The target is a protein containing DUF433.

Target sequence: MKVIFGKNIIADSQILAGKPVIRGTRIPVDLILKKLAENIPADEILRDYPRLTKDHIQEILKYAHSLVSREEVYPASL

Starting nanobody, numbered sequentially along the chain: QVQLQESGGGLVQAGGSLRLSCAASAAGSLILIMGWYRQAPGKERAAAAAALNDYTVYAADSVKGRFTISRDNAKNTVYLQMNSLKPEDTAVYYCAAIPLSNRNPRYWGQGTQVTVSS

Here is the predicted structure of the unmutated complex.
């Protein structure tokens, strides 16, 4: 297991072949990003995924900020 | 896989306004983030503003309060409303798109020149 952003975005080779997930879950970050990009409200996402919190959504949005600001993408050791 | 079509650049006097637009097409890919980078003479290309859907996920300090990014969800089109333009805003402005993928690569438009005269 390795934290790839903030506190709760992790990669573990034994979880979804190393795709980024929310710590303590098998919820893929890219699934949540997809829902946000499809204009699904955050409160609907939280209702559908009870293990997610508002802090998780904020951390995912900060992760999106890092993609723009030219933050180094985590190396593909996953 | 992502094609970007920019428009709206040009020459404008200081204090003026300009609106850039950029339409993206992506075969089968969801575009996560669209935005604008700029490259001033003698400088590296740097992010100006970017949006994920209705969320502004990036805005450079140098443009906050003056530039507004918006996105038309139906057309994968991003707009940059540039107000209170200054000569230091003179740059080539590049539309950029980041698709939803494992690596989130950036794709670039051809760039459009914005020139702000005093």
């Amino acid at each position: 297991m390795k934290v790839i952003f903030g506190k709760n975005i992790i990669a573990d080779s034994q979880i979804l072949a190393g795709k980024p997930v929310i710590r303590g879950t098998r919820i893929p970050v890219d699934l949540i990003l997809k829902k946000l990009a499809e204009n699904i409200p955050a409160d609907e996402i939280l209702r559908d995924y009870p293990r997610l919190t508002k802090d998780h959504i904020q951390e995912i949005l900060k992760y999106a900020h890092s993609l723009v600001s030219r933050e180094e993408v985590y190396p593909a050791s996953l | 896989q992502v094609q970007l079509q920019e428009s709206g650049g040009g020459l404008v006097q200081a204090g003026g306004s300009l609106r850039l637009s950029c339409a993206a097409s992506a075969a089968g890919s969801l575009i996560l983030i669209m935005g604008w980078y700029r490259q001033a003479p003698g400088k590296e290309r740097a992010a100006a503003a970017a949006a994920l859907n209705d969320y502004t996920v990036y805005a450079a300090d140098s443009v906050k309060g003056r530039f507004t990014i918006s996105r038309d969800n139906a057309k994968n089109t991003v707009y940059l409303q540039m107000n209170s333009l200054k000569p230091e805003d003179t740059a080539v402005y590049y539309c950029a798109a980041i698709p939803l993928s494992n690596r989130n690569p950036r794709y670039w438009g051809q760039g459009t020149q914005v020139t702000v005269s005093s």

All structures and binding effects described here are computed, and none has been measured.

The first mutant is p.Leu30Val + p.Tyr55Val. The binder's Leu30, in CDR1, rests against target Lys34, while its Tyr55, in CDR2, lies on target Leu36 and Leu61. By the model, this mutant is far less likely to bind than the starting design. It has no reliably predicted position on the target. Valine is shorter than either original residue and may leave hydrophobic surface uncovered, though neither edit can be singled out.

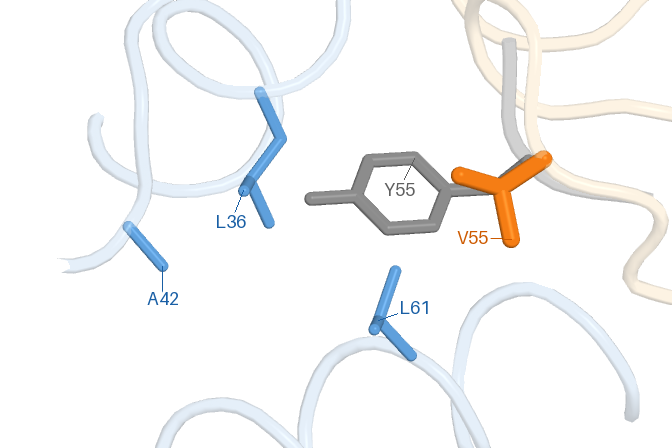
The p.Tyr55Val site near target Leu36, Ala42 and Leu61, with the old side chain gray, the new one orange and target residues blue. These views use one predicted model apiece and draw its polar contacts as dashes; only those that persist from model to model count as bonds in the text.

Next, p.Tyr58Gln replaces a CDR2 ring that covers target His65, Val68 and Ser69. The edit is expected to reduce affinity sharply, and the model cannot settle on a complex. A flexible, polar glutamine probably cannot stand in for a flat aromatic face against this stretch of helix.

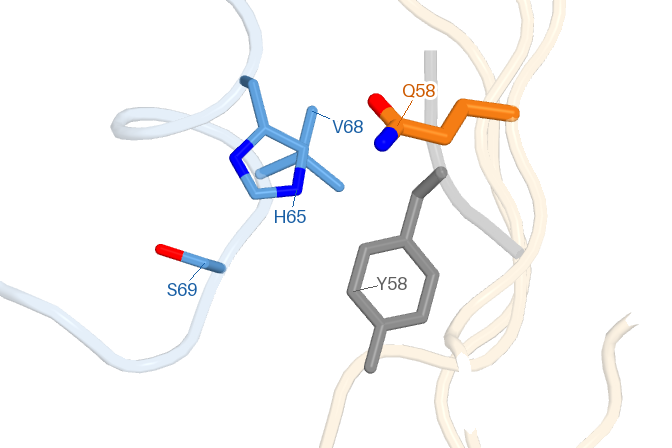
The p.Tyr58Gln edit beside target His65, Val68 and Ser69.

In CDR3, p.Pro105Leu changes a residue with no consistent target contact. The mutant is predicted to be more likely to bind and becomes the best design so far. Leu105 makes no consistent contact either, but binder Arg103 now forms a salt bridge with target Asp30 and leans on Leu67. Proline restricts the backbone, so removing it may let the loop present its other residues better.

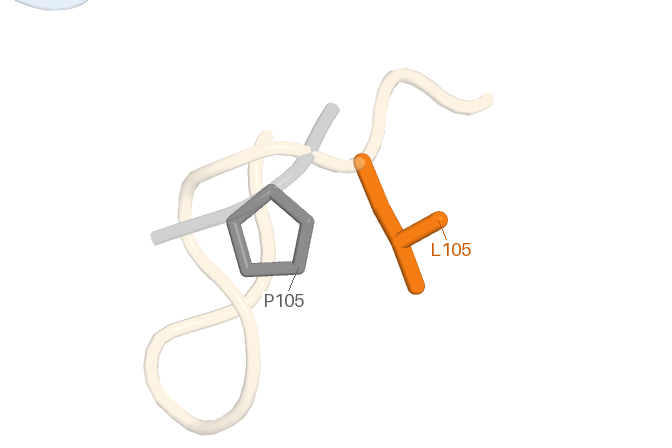
The p.Pro105Leu edit, with no target residue close enough to draw.

With Leu105 in place, p.Val57Ile + p.Arg106Leu alters two binder loops. Val57 in CDR2 touches target Ala64, and Arg106 in CDR3 hydrogen-bonds to the backbone of target Leu67 while sitting near the similarly charged Arg70. A large drop in affinity is expected, and no dependable arrangement emerges. Leucine removes the possible charge repulsion but has no side-chain hydrogen-bond donor, and isoleucine may crowd Ala64. Either could be costly.

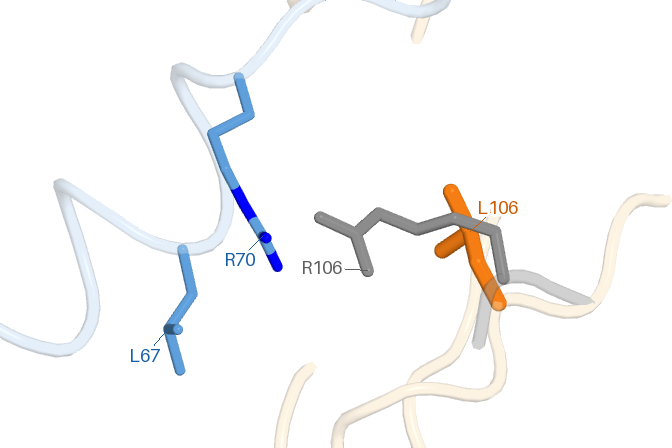
The p.Arg106Leu edit near target Leu67 and Arg70, overlaid on the earlier pose.

The pair p.Ala50Gln + p.Leu100Asp acts on binder Ala50 in CDR2, which meets target Val68, and Leu100 in CDR3, which meets target Leu33 and Lys34. The model makes this mutant much less likely to bind, and its placement is uncertain. Aspartate might seem a natural partner for lysine, but both edits put polar groups where nonpolar ones were packed, plausibly shedding water without enough in return.

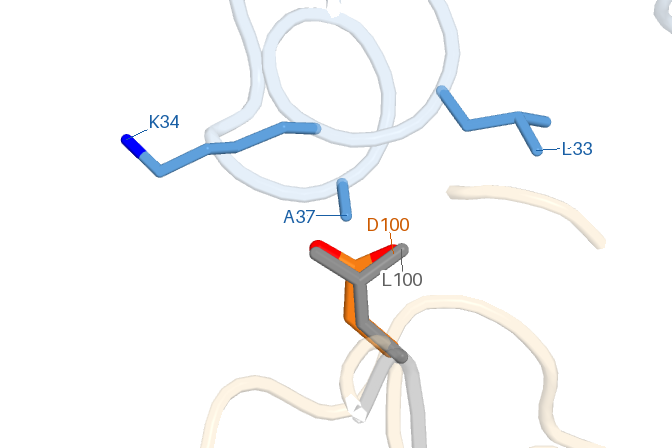
The p.Leu100Asp edit near target Leu33, Lys34 and Ala37, overlaid on the earlier pose.

In p.Leu32Ile + p.Asn53Arg, the binder's CDR1 Leu32 starts out against target Leu33. Its CDR2 Asn53 hydrogen-bonds to the target's Leu36 backbone and to Asn39, which it also lies against. Predicted affinity falls steeply, leaving no trustworthy contacts to inspect. Isoleucine branches closer to the backbone than leucine, and arginine is much longer than asparagine, so either may fit poorly.

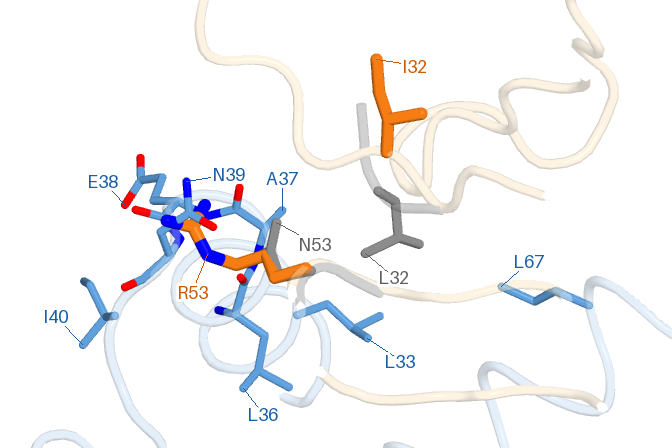
The p.Leu32Ile and p.Asn53Arg edits near target Leu33, Leu36 and Asn39, overlaid on the earlier pose.

On its own, p.Leu32Met changes that same contact with target Leu33. This mutant is far less likely to bind, by the model, which finds no convincing way to dock it. Methionine is also hydrophobic, so the site seems to depend on leucine's particular shape.

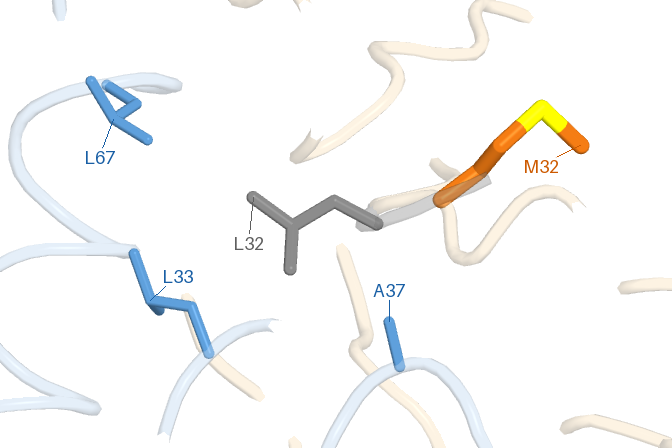
The p.Leu32Met edit near target Leu33, Ala37 and Leu67, overlaid on the earlier pose.

Both edits in p.Asn53Gly + p.Tyr58Phe lie in CDR2, where Asn53 bonds to target Leu36 and Asn39, and Tyr58 covers target His65, Val68 and Ser69. Together they are expected to enhance affinity greatly, and both carry forward in the best design so far. Phe58 keeps the ring's contacts, suggesting that the hydroxyl is dispensable. Gly53 only grazes target Leu36, Ala37 and Asn39, but neighboring binder Asp54 now lies against Asn39 and hydrogen-bonds to it, including through the backbone. Binder Leu100 loses contact with target Leu33. Glycine may let the loop turn so that Asp54 takes over from Asn53, although the gain belongs to the pair.

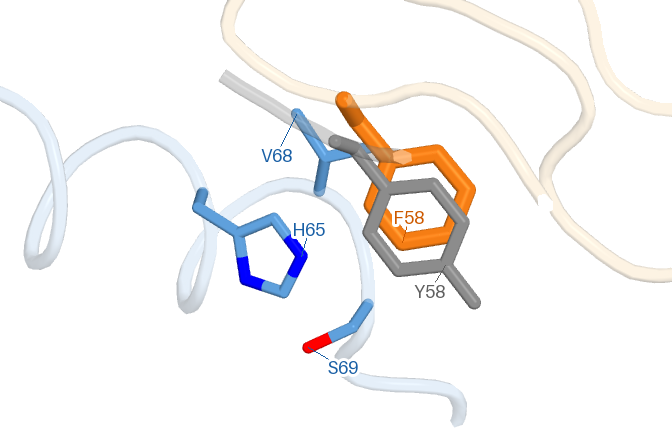
The p.Tyr58Phe edit beside target His65, Val68 and Ser69.

The mutant p.Leu52Ile + p.Leu105Tyr changes binder Leu52, a CDR2 residue resting on target Leu36 and Ala37, and Leu105, which just brushes target Tyr74. It is less likely to bind, by the model, and is set aside. Ile52 keeps the old contacts and adds target Leu33, while Tyr105 remains peripheral. Binder Tyr55 gains a hydrogen bond to the target's Ala42 backbone, and binder Leu100 trades target Lys34 for Leu33. These contacts do not readily explain the decline.

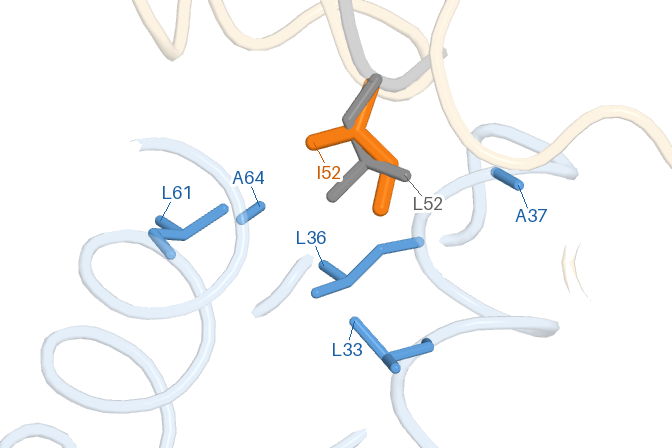
The p.Leu52Ile edit among target Leu33, Leu36, Ala37, Leu61 and Ala64.

Now comes p.Gly53Glu + p.Leu100Gln. Binder Gly53 skims target Leu36, Ala37 and Asn39, and binder Leu100 lies against target Asp30 and Lys34. The pair is expected to weaken binding severely, and the complex becomes poorly defined. Glutamate may obstruct the close approach of CDR2, while glutamine gives up nonpolar surface that could suit the hydrocarbon stem of Lys34.

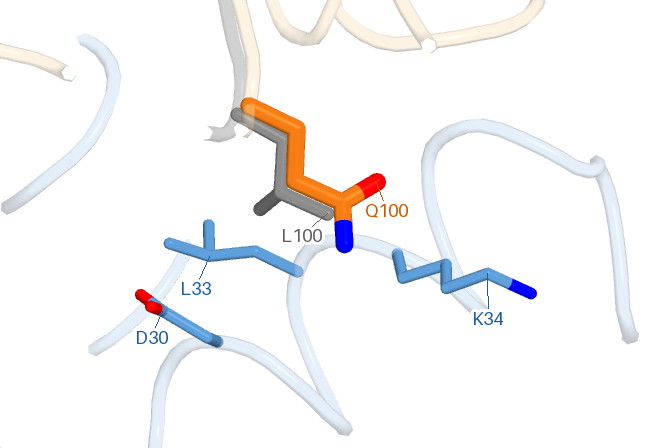
The p.Leu100Gln edit near target Asp30, Leu33 and Lys34, overlaid on the earlier pose.

The single edit p.Leu52Arg replaces the binder side chain that sits on target Leu36 and Ala37. Binding becomes much less likely in the model, with no credible docked structure. A long, charged side chain is presumably hard to accommodate on this hydrophobic patch.

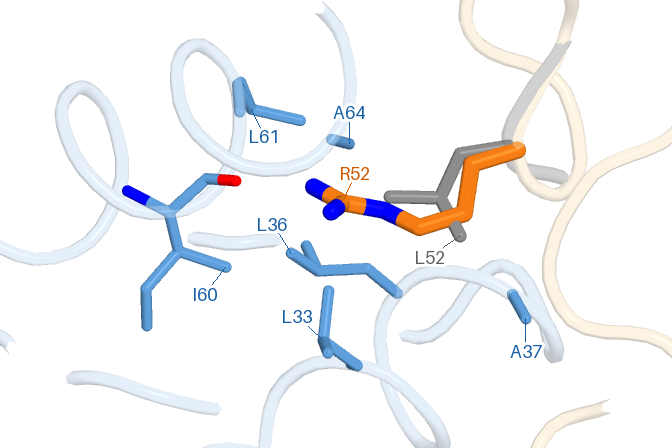
The p.Leu52Arg edit near target Leu33, Leu36, Ala37 and Leu61, overlaid on the earlier pose.

With p.Ala50Tyr + p.Val57Trp, aromatic rings replace binder Ala50, which touches target Val68, and Val57, which touches target Ala64. The expected result is a large reduction in affinity. Tyr50 still meets Val68, but Trp57 lies on target Leu61 and His65 instead of Ala64, and binder Phe58 loses Val68. The added bulk seems to disturb a close fit between CDR2 and the helix.

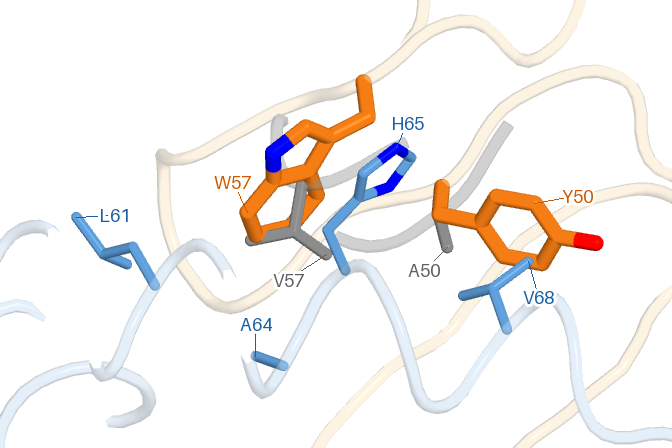
The p.Ala50Tyr and p.Val57Trp edits against target Leu61, Ala64, His65 and Val68.

Next is p.Phe58Trp + p.Leu100Arg, at the binder ring covering target His65, Val68 and Ser69 and the leucine beside target Asp30 and Lys34. By the model, this mutant is far less likely to bind, and its orientation is unresolved. Tryptophan may be too large, and arginine, though able to pair with Asp30, could be repelled by Lys34. Every replacement of Leu100 so far is polar or charged, but each has a partner edit that could explain the loss.

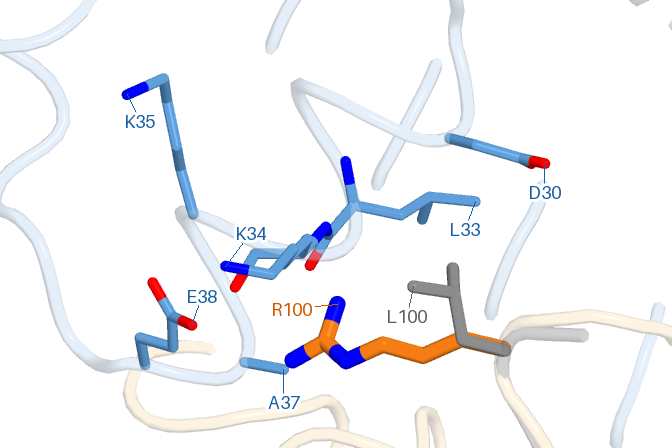
The p.Leu100Arg edit near target Asp30, Leu33 and Lys34, overlaid on the earlier pose.

Taken alone, p.Gly53Arg adds a side chain where the binder passes lightly over target Leu36, Ala37 and Asn39. It is expected to reduce affinity heavily, and the model cannot place the nanobody with any certainty. Mutants with either glutamate or arginine here fare badly, which points to limited room or a need for glycine's flexibility more than to the sign of the charge.

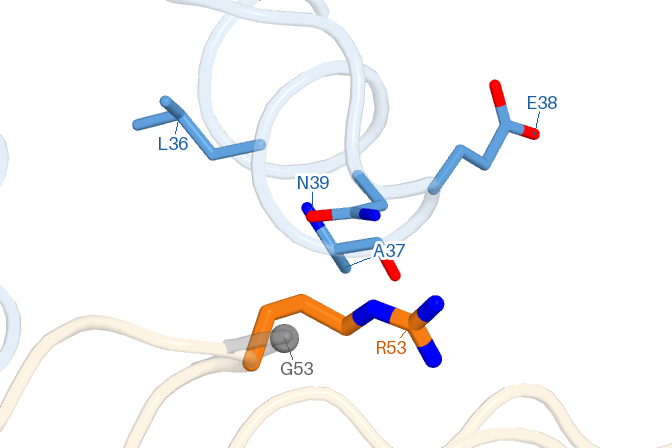
The p.Gly53Arg edit beside target Leu36, Ala37, Glu38 and Asn39.

In p.Leu30Phe + p.Asn104Phe, the residues replaced are binder Leu30, against target Lys34, and CDR3 Asn104, which now hydrogen-bonds to target Arg70. This mutant is more likely to bind, by the model, and takes over as the best design so far. Phe30 keeps Lys34 and extends to target Ala37 and Glu38. Phe104 gives up the hydrogen bond and settles on target Leu33 and Leu67. Broader nonpolar packing probably outweighs the lost bond, though each ring's share is unknown.

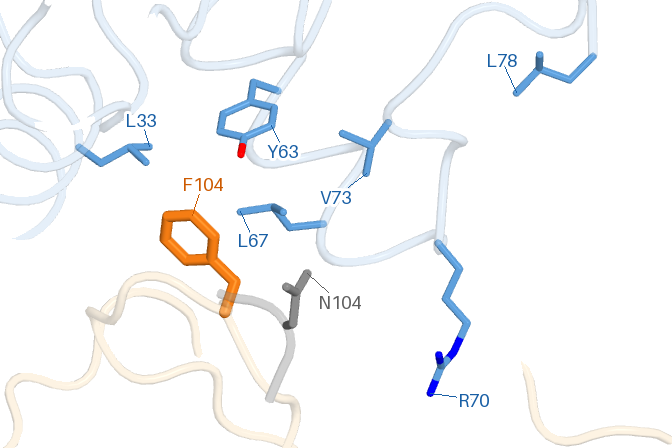
The p.Asn104Phe edit near target Leu33, Tyr63, Leu67 and Arg70.

The mutant p.Ile33Asn + p.Val57Ala changes binder Ile33, a CDR1 residue nestled against target Ala64, Leu67 and Val68, and Val57, which also meets Ala64. Predicted affinity drops a long way, and no reliable complex is found. A polar amide and a shortened side chain would both cover this hydrophobic helix face less well, which may account for the loss.

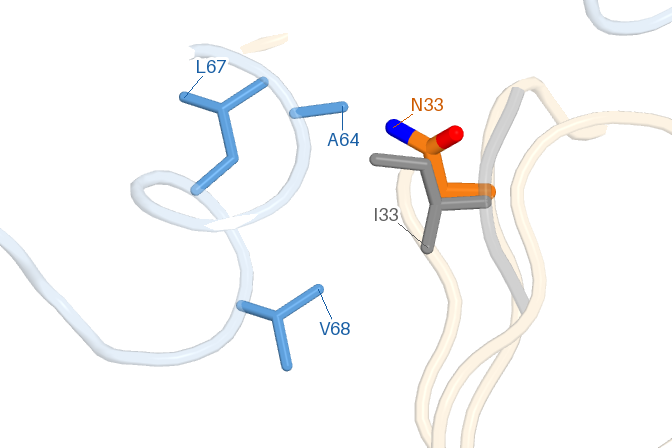
The p.Ile33Asn edit near target Ala64, Leu67 and Val68, overlaid on the earlier pose.

The best design overall carries p.Leu30Phe + p.Asn53Gly + p.Tyr58Phe + p.Asn104Phe + p.Pro105Leu. Its interface is confidently modelled, and it is predicted to be far more likely to bind than the starting nanobody.

Its sequence: QVQLQESGGGLVQAGGSLRLSCAASAAGSFILIMGWYRQAPGKERAAAAAALGDYTVFAADSVKGRFTISRDNAKNTVYLQMNSLKPEDTAVYYCAAIPLSNRFLRYWGQGTQVTVSS

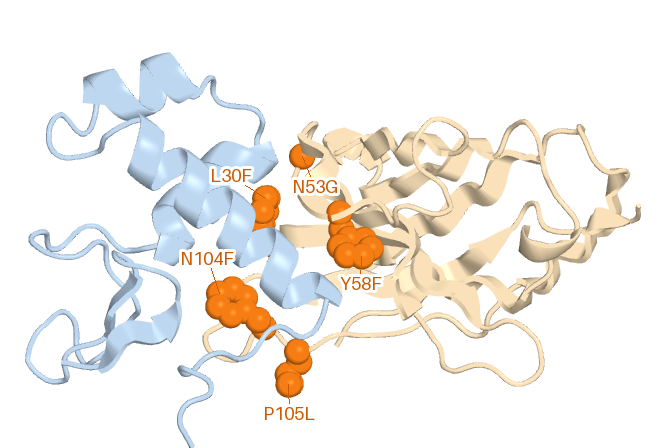
The whole final complex, with the target pale blue, the binder pale orange and side chains that differ from the start as orange spheres.

The predictions favor a binder that closely covers two helical stretches of the target with nonpolar side chains. Along target Asp30 to Glu38, that means the binder's leucines at 32, 52 and 100, Tyr55 and Phe30. Along target Leu61 to Ser69, it means compact Ala50 and Val57, aliphatic Ile33 and Ile98, and a phenyl ring at 58, with Phe104 bridging both stretches. Hydrogen bonds complete the modelled fit: binder Tyr37 and Arg106 reach the target's Val68 backbone, Asn73 reaches the Ala37 backbone, and Asp54 engages Asn39. Glycine at binder position 53 and leucine in place of proline at 105 are favored, apparently for their effect on loop shape.

The predictions argue against glutamine at binder position 58, arginine at 52 or 53, and even methionine at 32. On evidence from paired edits only, they also disfavor polar residues at 33 and 100, added bulk at 50, resizing Val57, trimming Leu30 or Tyr55, and replacing Arg106 with leucine.